# Fitting a minibinder to Peptidase E

How can a small protein cover exposed hydrophobic side chains while accommodating the charges beside them? This site on Peptidase E from Actinopolymorpha cephalotaxi poses that problem: a helix presents phenylalanine and tryptophan among arginines and glutamate, next to a glycine-rich loop.

Target sequence: MAGMGGVFLGGGGSVEDESALWSEFVKDGQRILYWPMALPTREHAFAERWLLGSLAPRGSFDVVMWSSVAGHGPEEMVGFDLVFIGGGNTYALLNDLQRHEFLEPTRQFVANGGSLYGGSAGAVLAGADISTAEPFDSNDVDLKDTSALNLLFGAVLQPHYEPSHDERLQNYAAETLTTVIAVPERCGLVVRDGQARNVAPATVAIFGPGAVHFRSAGEAWNL

Starting binder, 64 residues: MREAQRRFLRRFLRAPPEERGRLALEFAADSGKYNFREFRESIYAVFEENGRSPDELFEAAAAA

Modelled complex:
């Protein structure tokens, strides 16, 4: 179980917007564990069919949806190549994983060579904390502990990035002493072996305490 | 909102009950090339404009 997988994070655009990223993580014949719990349960069957439609042009897959991690054991994850985490409400998503103690098993899945895709809410979840979602997602479950997967070496993620977000993100970074990786909808990140790469075509912004850096299409950097 | 998405949703809203499951699943699969969040918002908007609940679509897909 070498570290052969990776973390693949979309800025929240369409499959076409993220096509370069999808080419990095979608491999014909994968067994995919789909987590739609950022969405209300009543929407899960519809969302599963959407995912099958998204995958169909790229090969044949074995997709298994868990509407919640409740009732599942972490050992079941060993049989999957990829965990696909969909978008929706980030607080609802974190609450399901936190309540059922699936954060550490998910970290271990990646550490053991599994691949993880997160788009929008799923991308936020990959960071150290979901609080970048606070202006966009309602905390309807009154979640207190917003610590997340922390697969970005302490950084947090802002999907759907636009330059109009800059002041808020600079303030966030300064006030929390945390690096924010801000990913536009037409971008994605591949994170592997402590290195992030902007897979194109747009520019990723990185807000540190007191500094802003930009990463062009194709550029890699150490986290 | 994409006009093709709106057209499909209007077709769903006019469809007889026995066709709704098939149409819901067809719409979901055909929308796989688009961002799901954007289409979810479109679904809510179209149903609201017609005084109907988007649960009609999601429940039809779940029952199919």
């Amino acid at each position: 179980m070498a570290g052969m997988g990776g973390v693949f994070l979309g800025g929240g655009g369409s499959v076409e917007d993220e096509s370069a990223l999808w080419s990095e993580f979608v491999k014909d014949g994968q067994r995919i564990l789909y987590w739609p719990m950022a969405l209300p349960t009543r929407e899960h069957a519809f969302a599963e069919r959407w995912l099958l439609g998204s995958l169909a042009p790229r090969g044949s897959f074995d997709v298994v949806m868990w509407s919640s991690v409740a009732g599942h054991g972490p050992e079941e994850m060993v049989g999957f190549d990829l965990v696909f985490i969909g978008g929706g409400n980030t607080y609802a998503l974190l609450n399901d994983l936190q309540r059922h103690e699936f954060l550490e098993p998910t970290r271990q899945f990646v550490a053991n060579g599994g691949s993880l895709y997160g788009g929008s809410a799923g991308a936020v979840l990959a960071g150290a904390d979901i609080s970048t979602a606070e202006p966009f997602d309602s905390n309807d479950v009154d979640l207190k502990d917003t610590s997340a997967l922390n697969l970005l070496f302490g950084a947090v993620l802002q999907p759907h990035y636009e330059p109009s977000h800059d002041e808020r993100l600079q303030n966030y970074a300064a006030e929390t002493l945390t690096t924010v990786i801000a990913v536009p909808e037409r971008c994605g990140l591949v994170v592997r072996d402590g290195q992030a790469r902007n897979v194109a075509p747009a520019t990723v912004a990185i807000f540190g305490p007191g500094a802003v850096h930009f990463r062009s299409a194709g550029e890699a950097w150490n986290l | 909102m994409r006009e093709a998405q709106r057209r499909f949703l209007r077709r769903f809203l006019r469809a007889p009950p026995e066709e709704r499951g098939r149409l819901a699943l067809e719409f979901a699969a055909d929308s796989g090339k688009y961002n799901f969040r954007e289409f979810r918002e479109s679904i809510y908007a179209v149903f609201e404009e017609n005084g109907r609940s988007p649960d009609e679509l999601f429940e039809a897909a779940a029952a199919a």

Every structure here is modelled, and each effect on binding comes from a calculation rather than an experiment. Substitutions always refer to the binder, and each mutant is made from the running best and compared with it.

## The aromatic patch and its borders

Problem: What happens with F36D in binder helix 3 and L57F in helix 4?

Solution: Computed binding goes down sharply. Binder F36 lies against target L39, F46, A47 and W50, whereas aspartate finds no lasting partner. F57 meets target F46, as leucine did. Putting a charge on a hydrophobic patch is the likely cost, though the substitutions are not separated.

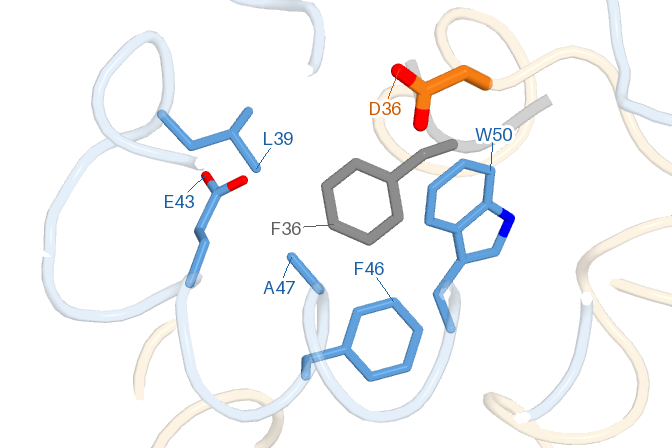
F36D beside target L39, F46, A47 and W50, with the old side chain gray, the new one orange and target residues blue. Here and below, any dashes link polar atoms that lie close in one sampled model; the text goes by what most predictions agree on, which may be fewer bonds.

Problem: How does G32N in helix 2 fare together with F58R in helix 4?

Solution: The mutant ranks far worse, and the model cannot place it reliably. Originally, the binder's G32 backbone hydrogen-bonds to target S54, and F58 rests on target E43 and F46. Either substitution could be responsible.

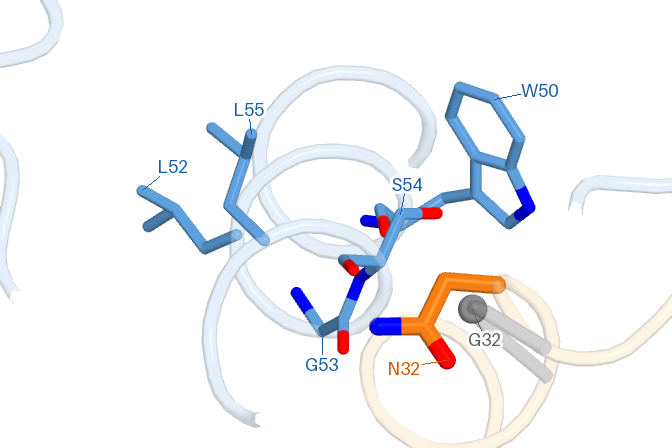
G32N, overlaid on the earlier pose, near target W50, G53 and S54.

Problem: What does isoleucine do in helix 3, as F36I?

Solution: Predicted binding is weaker. I36 keeps target L39 and W50 but loses F46 and A47. The smaller, branched side chain seems to cover less of the patch than the ring does.

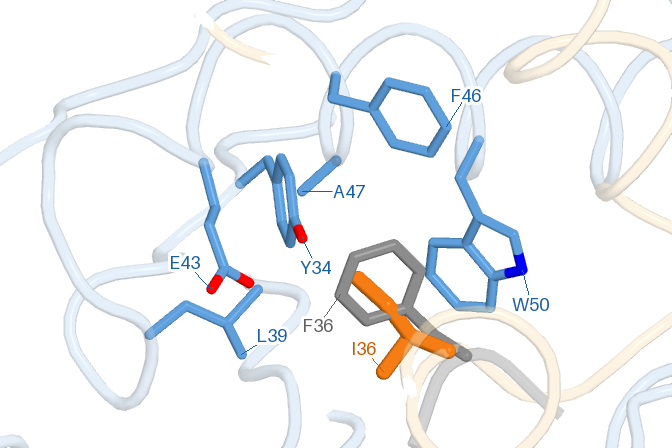
F36I with target L39, F46, A47 and W50.

Problem: What follows from A29S in helix 2 with A61V in helix 4?

Solution: The ranking hardly moves, so neither is kept. Serine only grazes target R49, which alanine rested against, while valine adds target A45 to the existing F46 contact. The effects may be small or may cancel.

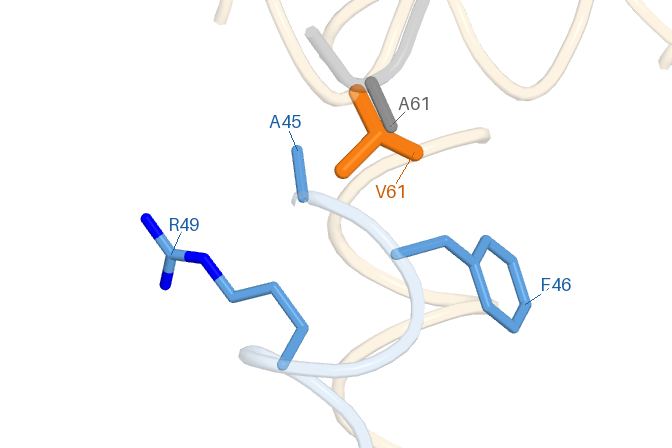
A61V beside target A45, F46 and R49.

Problem: How does the binder respond to R40Y in helix 3?

Solution: It is much less likely to bind, by the model. Binder R40 forms a salt bridge with target E43; tyrosine leans on target L39 instead. A neutral ring apparently cannot replace that charge pairing, although hydrogen bonds around the binder's loop also rearrange.

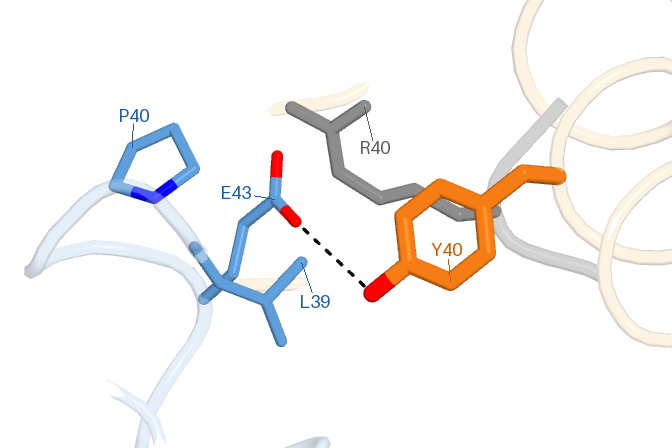
R40Y with target L39, P40 and E43.

Problem: And what about leucine at position 36, F36L?

Solution: Computed binding goes down. Of the ring's partners, leucine retains only target W50, and the backbones of binder S31 and G32 lose their hydrogen bonds to target W50 and S54. In this setting, coverage of the patch again looks incomplete.

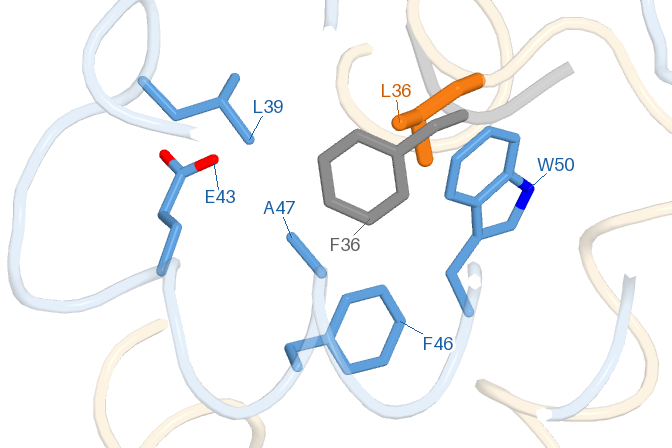
F36L among target L39, F46, A47 and W50.

Problem: What does F58D do on its own in helix 4?

Solution: Predicted binding is far weaker, with no dependable bound arrangement. The substitution removes a ring from target E43 and F46 and would put a negative charge near that glutamate. Lost packing and repulsion are both plausible causes.

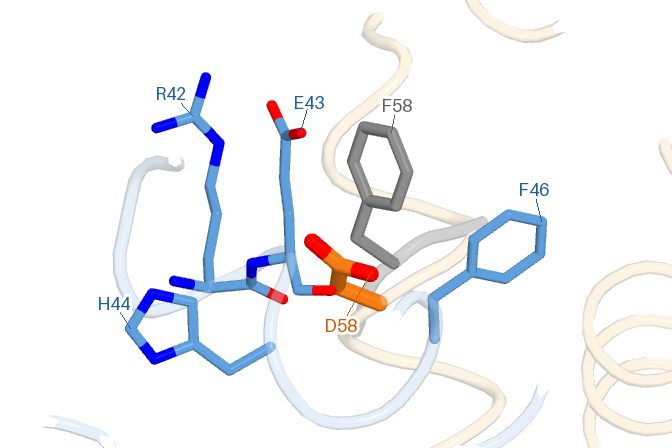
F58D, overlaid on the earlier pose, near target R42, E43 and F46.

## The glycine-rich loop

Problem: What comes of N35S, in the loop between binder helices 2 and 3?

Solution: The mutant ranks better and becomes the running best. Asparagine hydrogen-bonds to the backbone of target G12 and G13 and touches S14; serine simply rests on G13. Meanwhile, binder S31 trades its backbone hydrogen bond for side-chain bonds to the backbone of target W50 and S54, and packs against W50. The shorter residue may let this neighbouring segment settle more favorably.

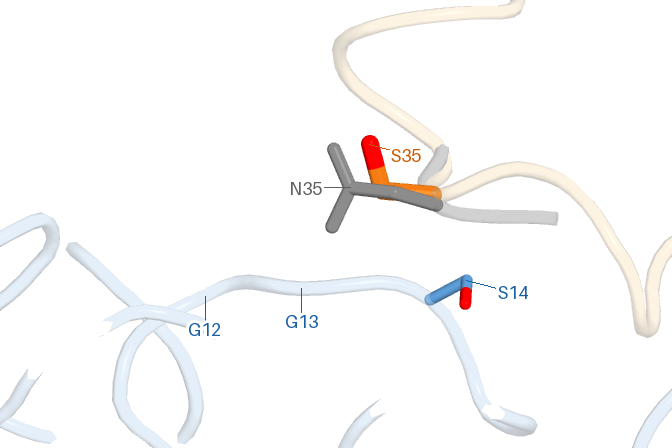
N35S beside target G12, G13 and S14.

## Along the target helix

Problem: With S35 in place, what does A28F do in helix 2?

Solution: Computed binding drops steeply. Alanine sits against target F46 and R49, and phenylalanine reaches W50 as well, but binder S31 loses its hydrogen bonding to target S54. The ring may be too bulky for this close approach, despite touching more.

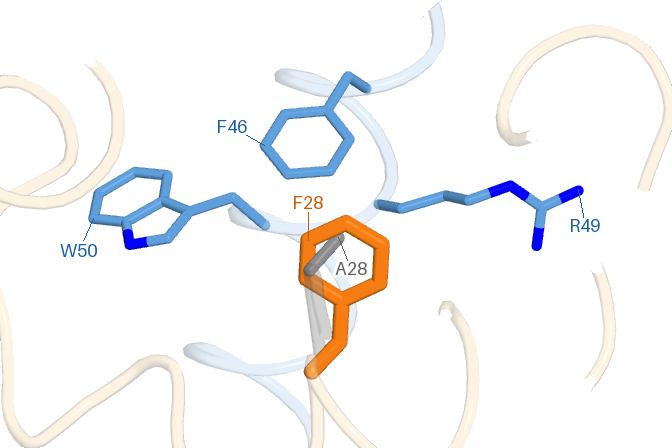
A28F with target F46, R49 and W50.

Problem: How does A28R fare alongside A62F in helix 4?

Solution: This mutant ranks far worse. R28 leaves target F46 and brings its positive charge close to target R49. F62 packs against target A45, which alanine only brushed. Repulsion and crowding at 28 are reasonable suspects, but A62F may contribute.

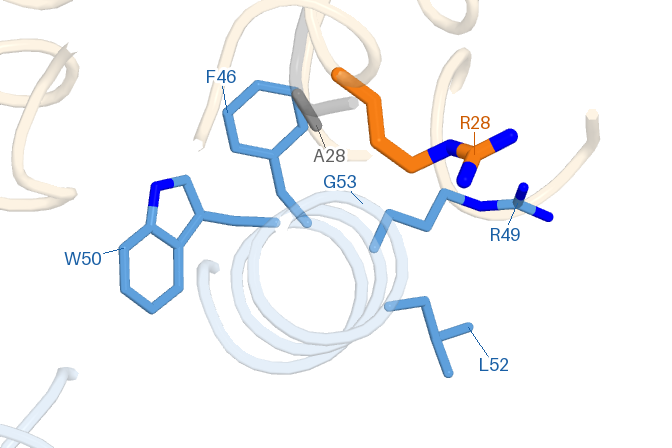
A28R near target F46, R49 and W50.

Problem: What happens when A24V in helix 2 accompanies F36L?

Solution: Predicted binding is stronger, and both substitutions join S35 in the running best. Valine packs against target F46, which alanine scarcely reached. L36 now covers target F46, A47 and W50, giving up only L39.

F36L alone ranked worse in the starting binder, so its fit appears to depend on its surroundings. We cannot tell how much comes from V24, from S35 or from the combination.

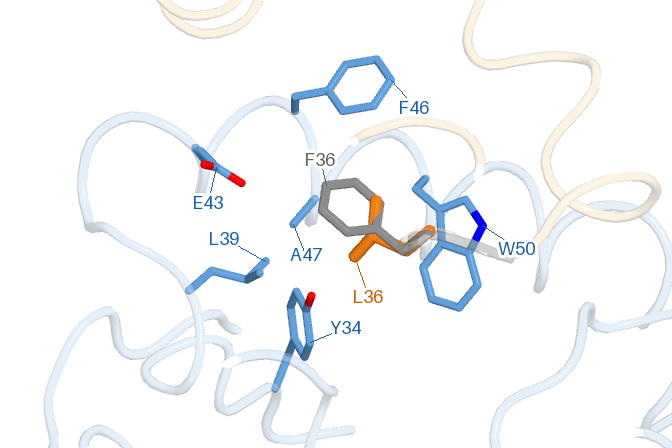
F36L with target L39, F46, A47 and W50.

## The helix and its charged flanks

Problem: What is the effect of S31Y in helix 2 with Y44N in helix 3?

Solution: By the model, binding becomes much less likely. Y31 keeps a backbone hydrogen bond to target W50, but its packing shifts from G53 and S54 toward F46 and R49, and binder V24, F27 and A28 lose contacts there. Asparagine loses the hydrogen bonds that Y44 makes to target R42 and E43. Crowding at one position and short reach at the other could both matter.

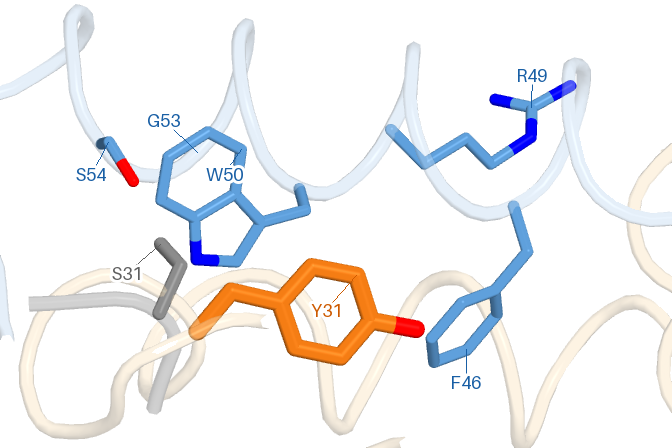
S31Y among target F46, R49, W50, G53 and S54.

Problem: What about F27I in helix 2 with Y44R?

Solution: Computed binding falls a long way. I27 still touches target F46, though binder V24 no longer does. R44 holds neither of tyrosine's partners, target R42 and E43. A nearby glutamate evidently does not guarantee a salt bridge, but the loss cannot be assigned to Y44R alone.

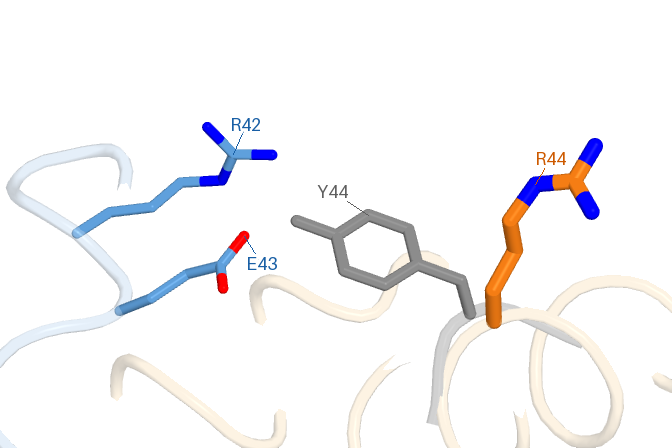
Y44R beside target R42 and E43.

Problem: How do F27D and F58V work together?

Solution: The mutant ranks far worse. Aspartate gives up the contact of binder F27 with target F46. V58 keeps F46 but loses target R42 and E43, which its ring touches in the running best. Binder V24, L25 and A28 also lose contacts, suggesting that helix 2 loosens.

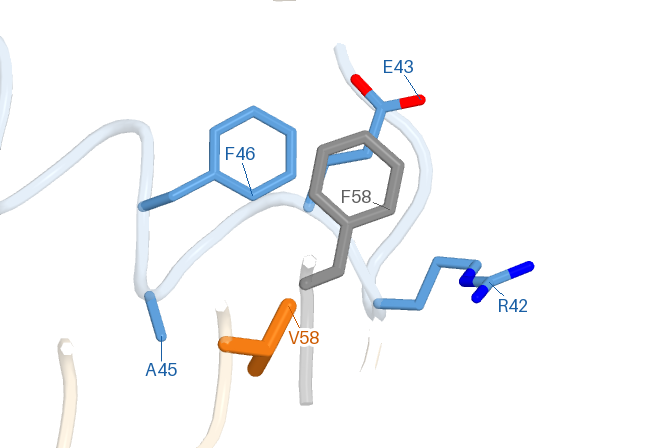
F58V with target R42, E43 and F46.

Problem: What does A28F do now that V24 and L36 are present?

Solution: Predicted binding is weaker. Alanine here touches only target R49. The ring adds F46 and W50, but binder V24 loses target F46 and binder A61 loses target A45. As before, bulk at 28 seems to come at its neighbours' expense.

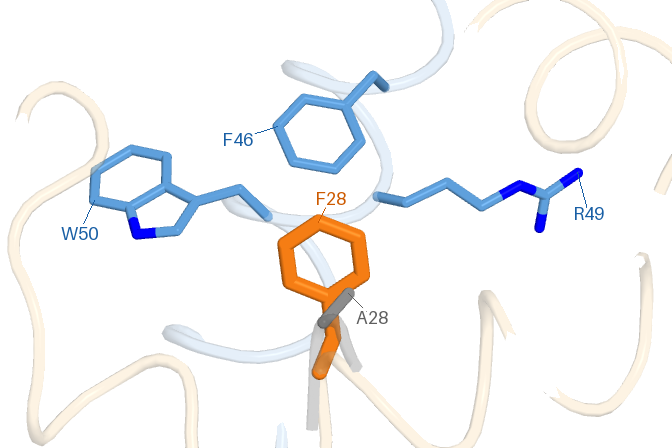
A28F beside target F46, R49 and W50.

Problem: What results from L25Q and G32S, both in helix 2?

Solution: Computed binding is essentially unchanged, and the running best stands. Glutamine only skims target R49, where leucine packed. Serine preserves the backbone-to-backbone hydrogen bond that G32 now makes with target E16, as suits an interaction needing no side chain.

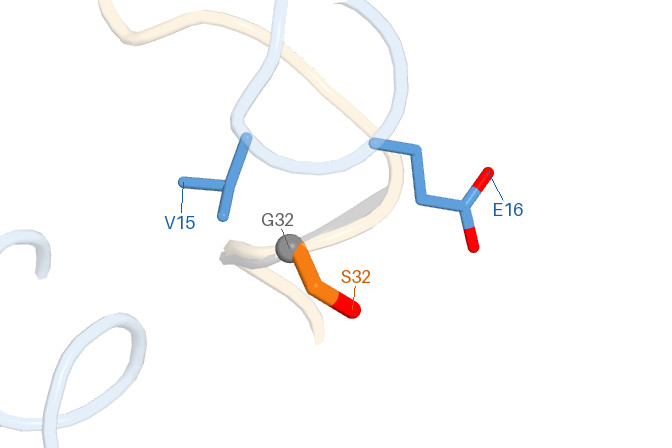
G32S near target V15 and E16.

Problem: What does F39G do in helix 3?

Solution: The mutant is far less likely to bind, by the model, which finds no convincing placement for it. Binder F39 lies against target F46 and W50. Glycine removes that aromatic surface and may also destabilize the binder's helix.

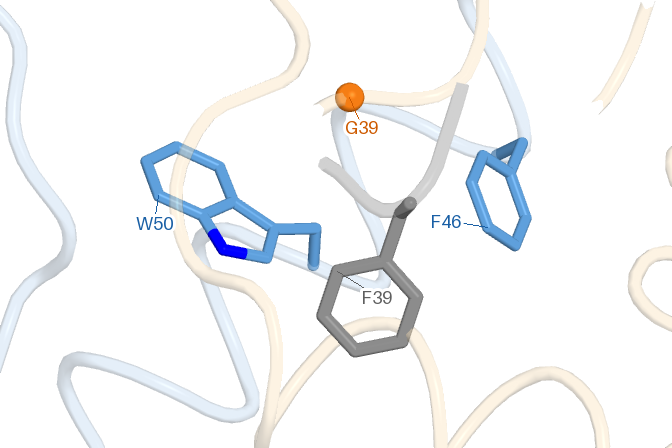
F39G with target F46 and W50.

## What this target wants

The best design overall carries A24V, N35S and F36L. It ranks far better than the start, and its interface is predicted with confidence.

Final binder: MREAQRRFLRRFLRAPPEERGRLVLEFAADSGKYSLREFRESIYAVFEENGRSPDELFEAAAAA

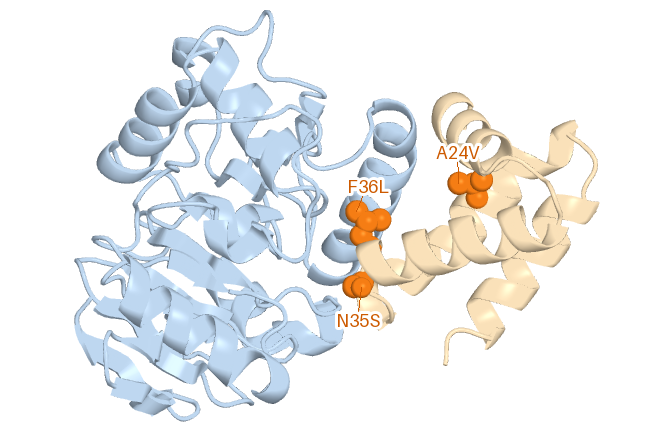
The final complex, with the target pale blue, the binder pale orange and side chains that differ from the start as orange spheres.

The predictions favor a hydrophobic cover over target F46 and W50. Binder V24, F27, L36, F39, I43, L57, F58 and A61 surround F46, and L36 and F39 also meet W50. The clearest cases for keeping a ring are 39 and 58. Position 36 suits phenylalanine or, in the company of V24 and S35, leucine.

Around that cover, they favor matched polar partners: binder R40 with target E43, and probably Y44 with target R42 and E43. The salt bridges from binder R37 to target E185 and binder D55 to target R42 persist in the final model, but are not tested by substitution.

Where the chains approach closely, small residues do best in the model: alanine at 28, serine at 35 and probably serine at 31. Positions 25, 29, 32 and 61 appear to tolerate modest changes. The calculations argue against charges on the aromatic patch, against removing the positive charge opposite target E43, and against bulk that gains contacts while disturbing those of its neighbours.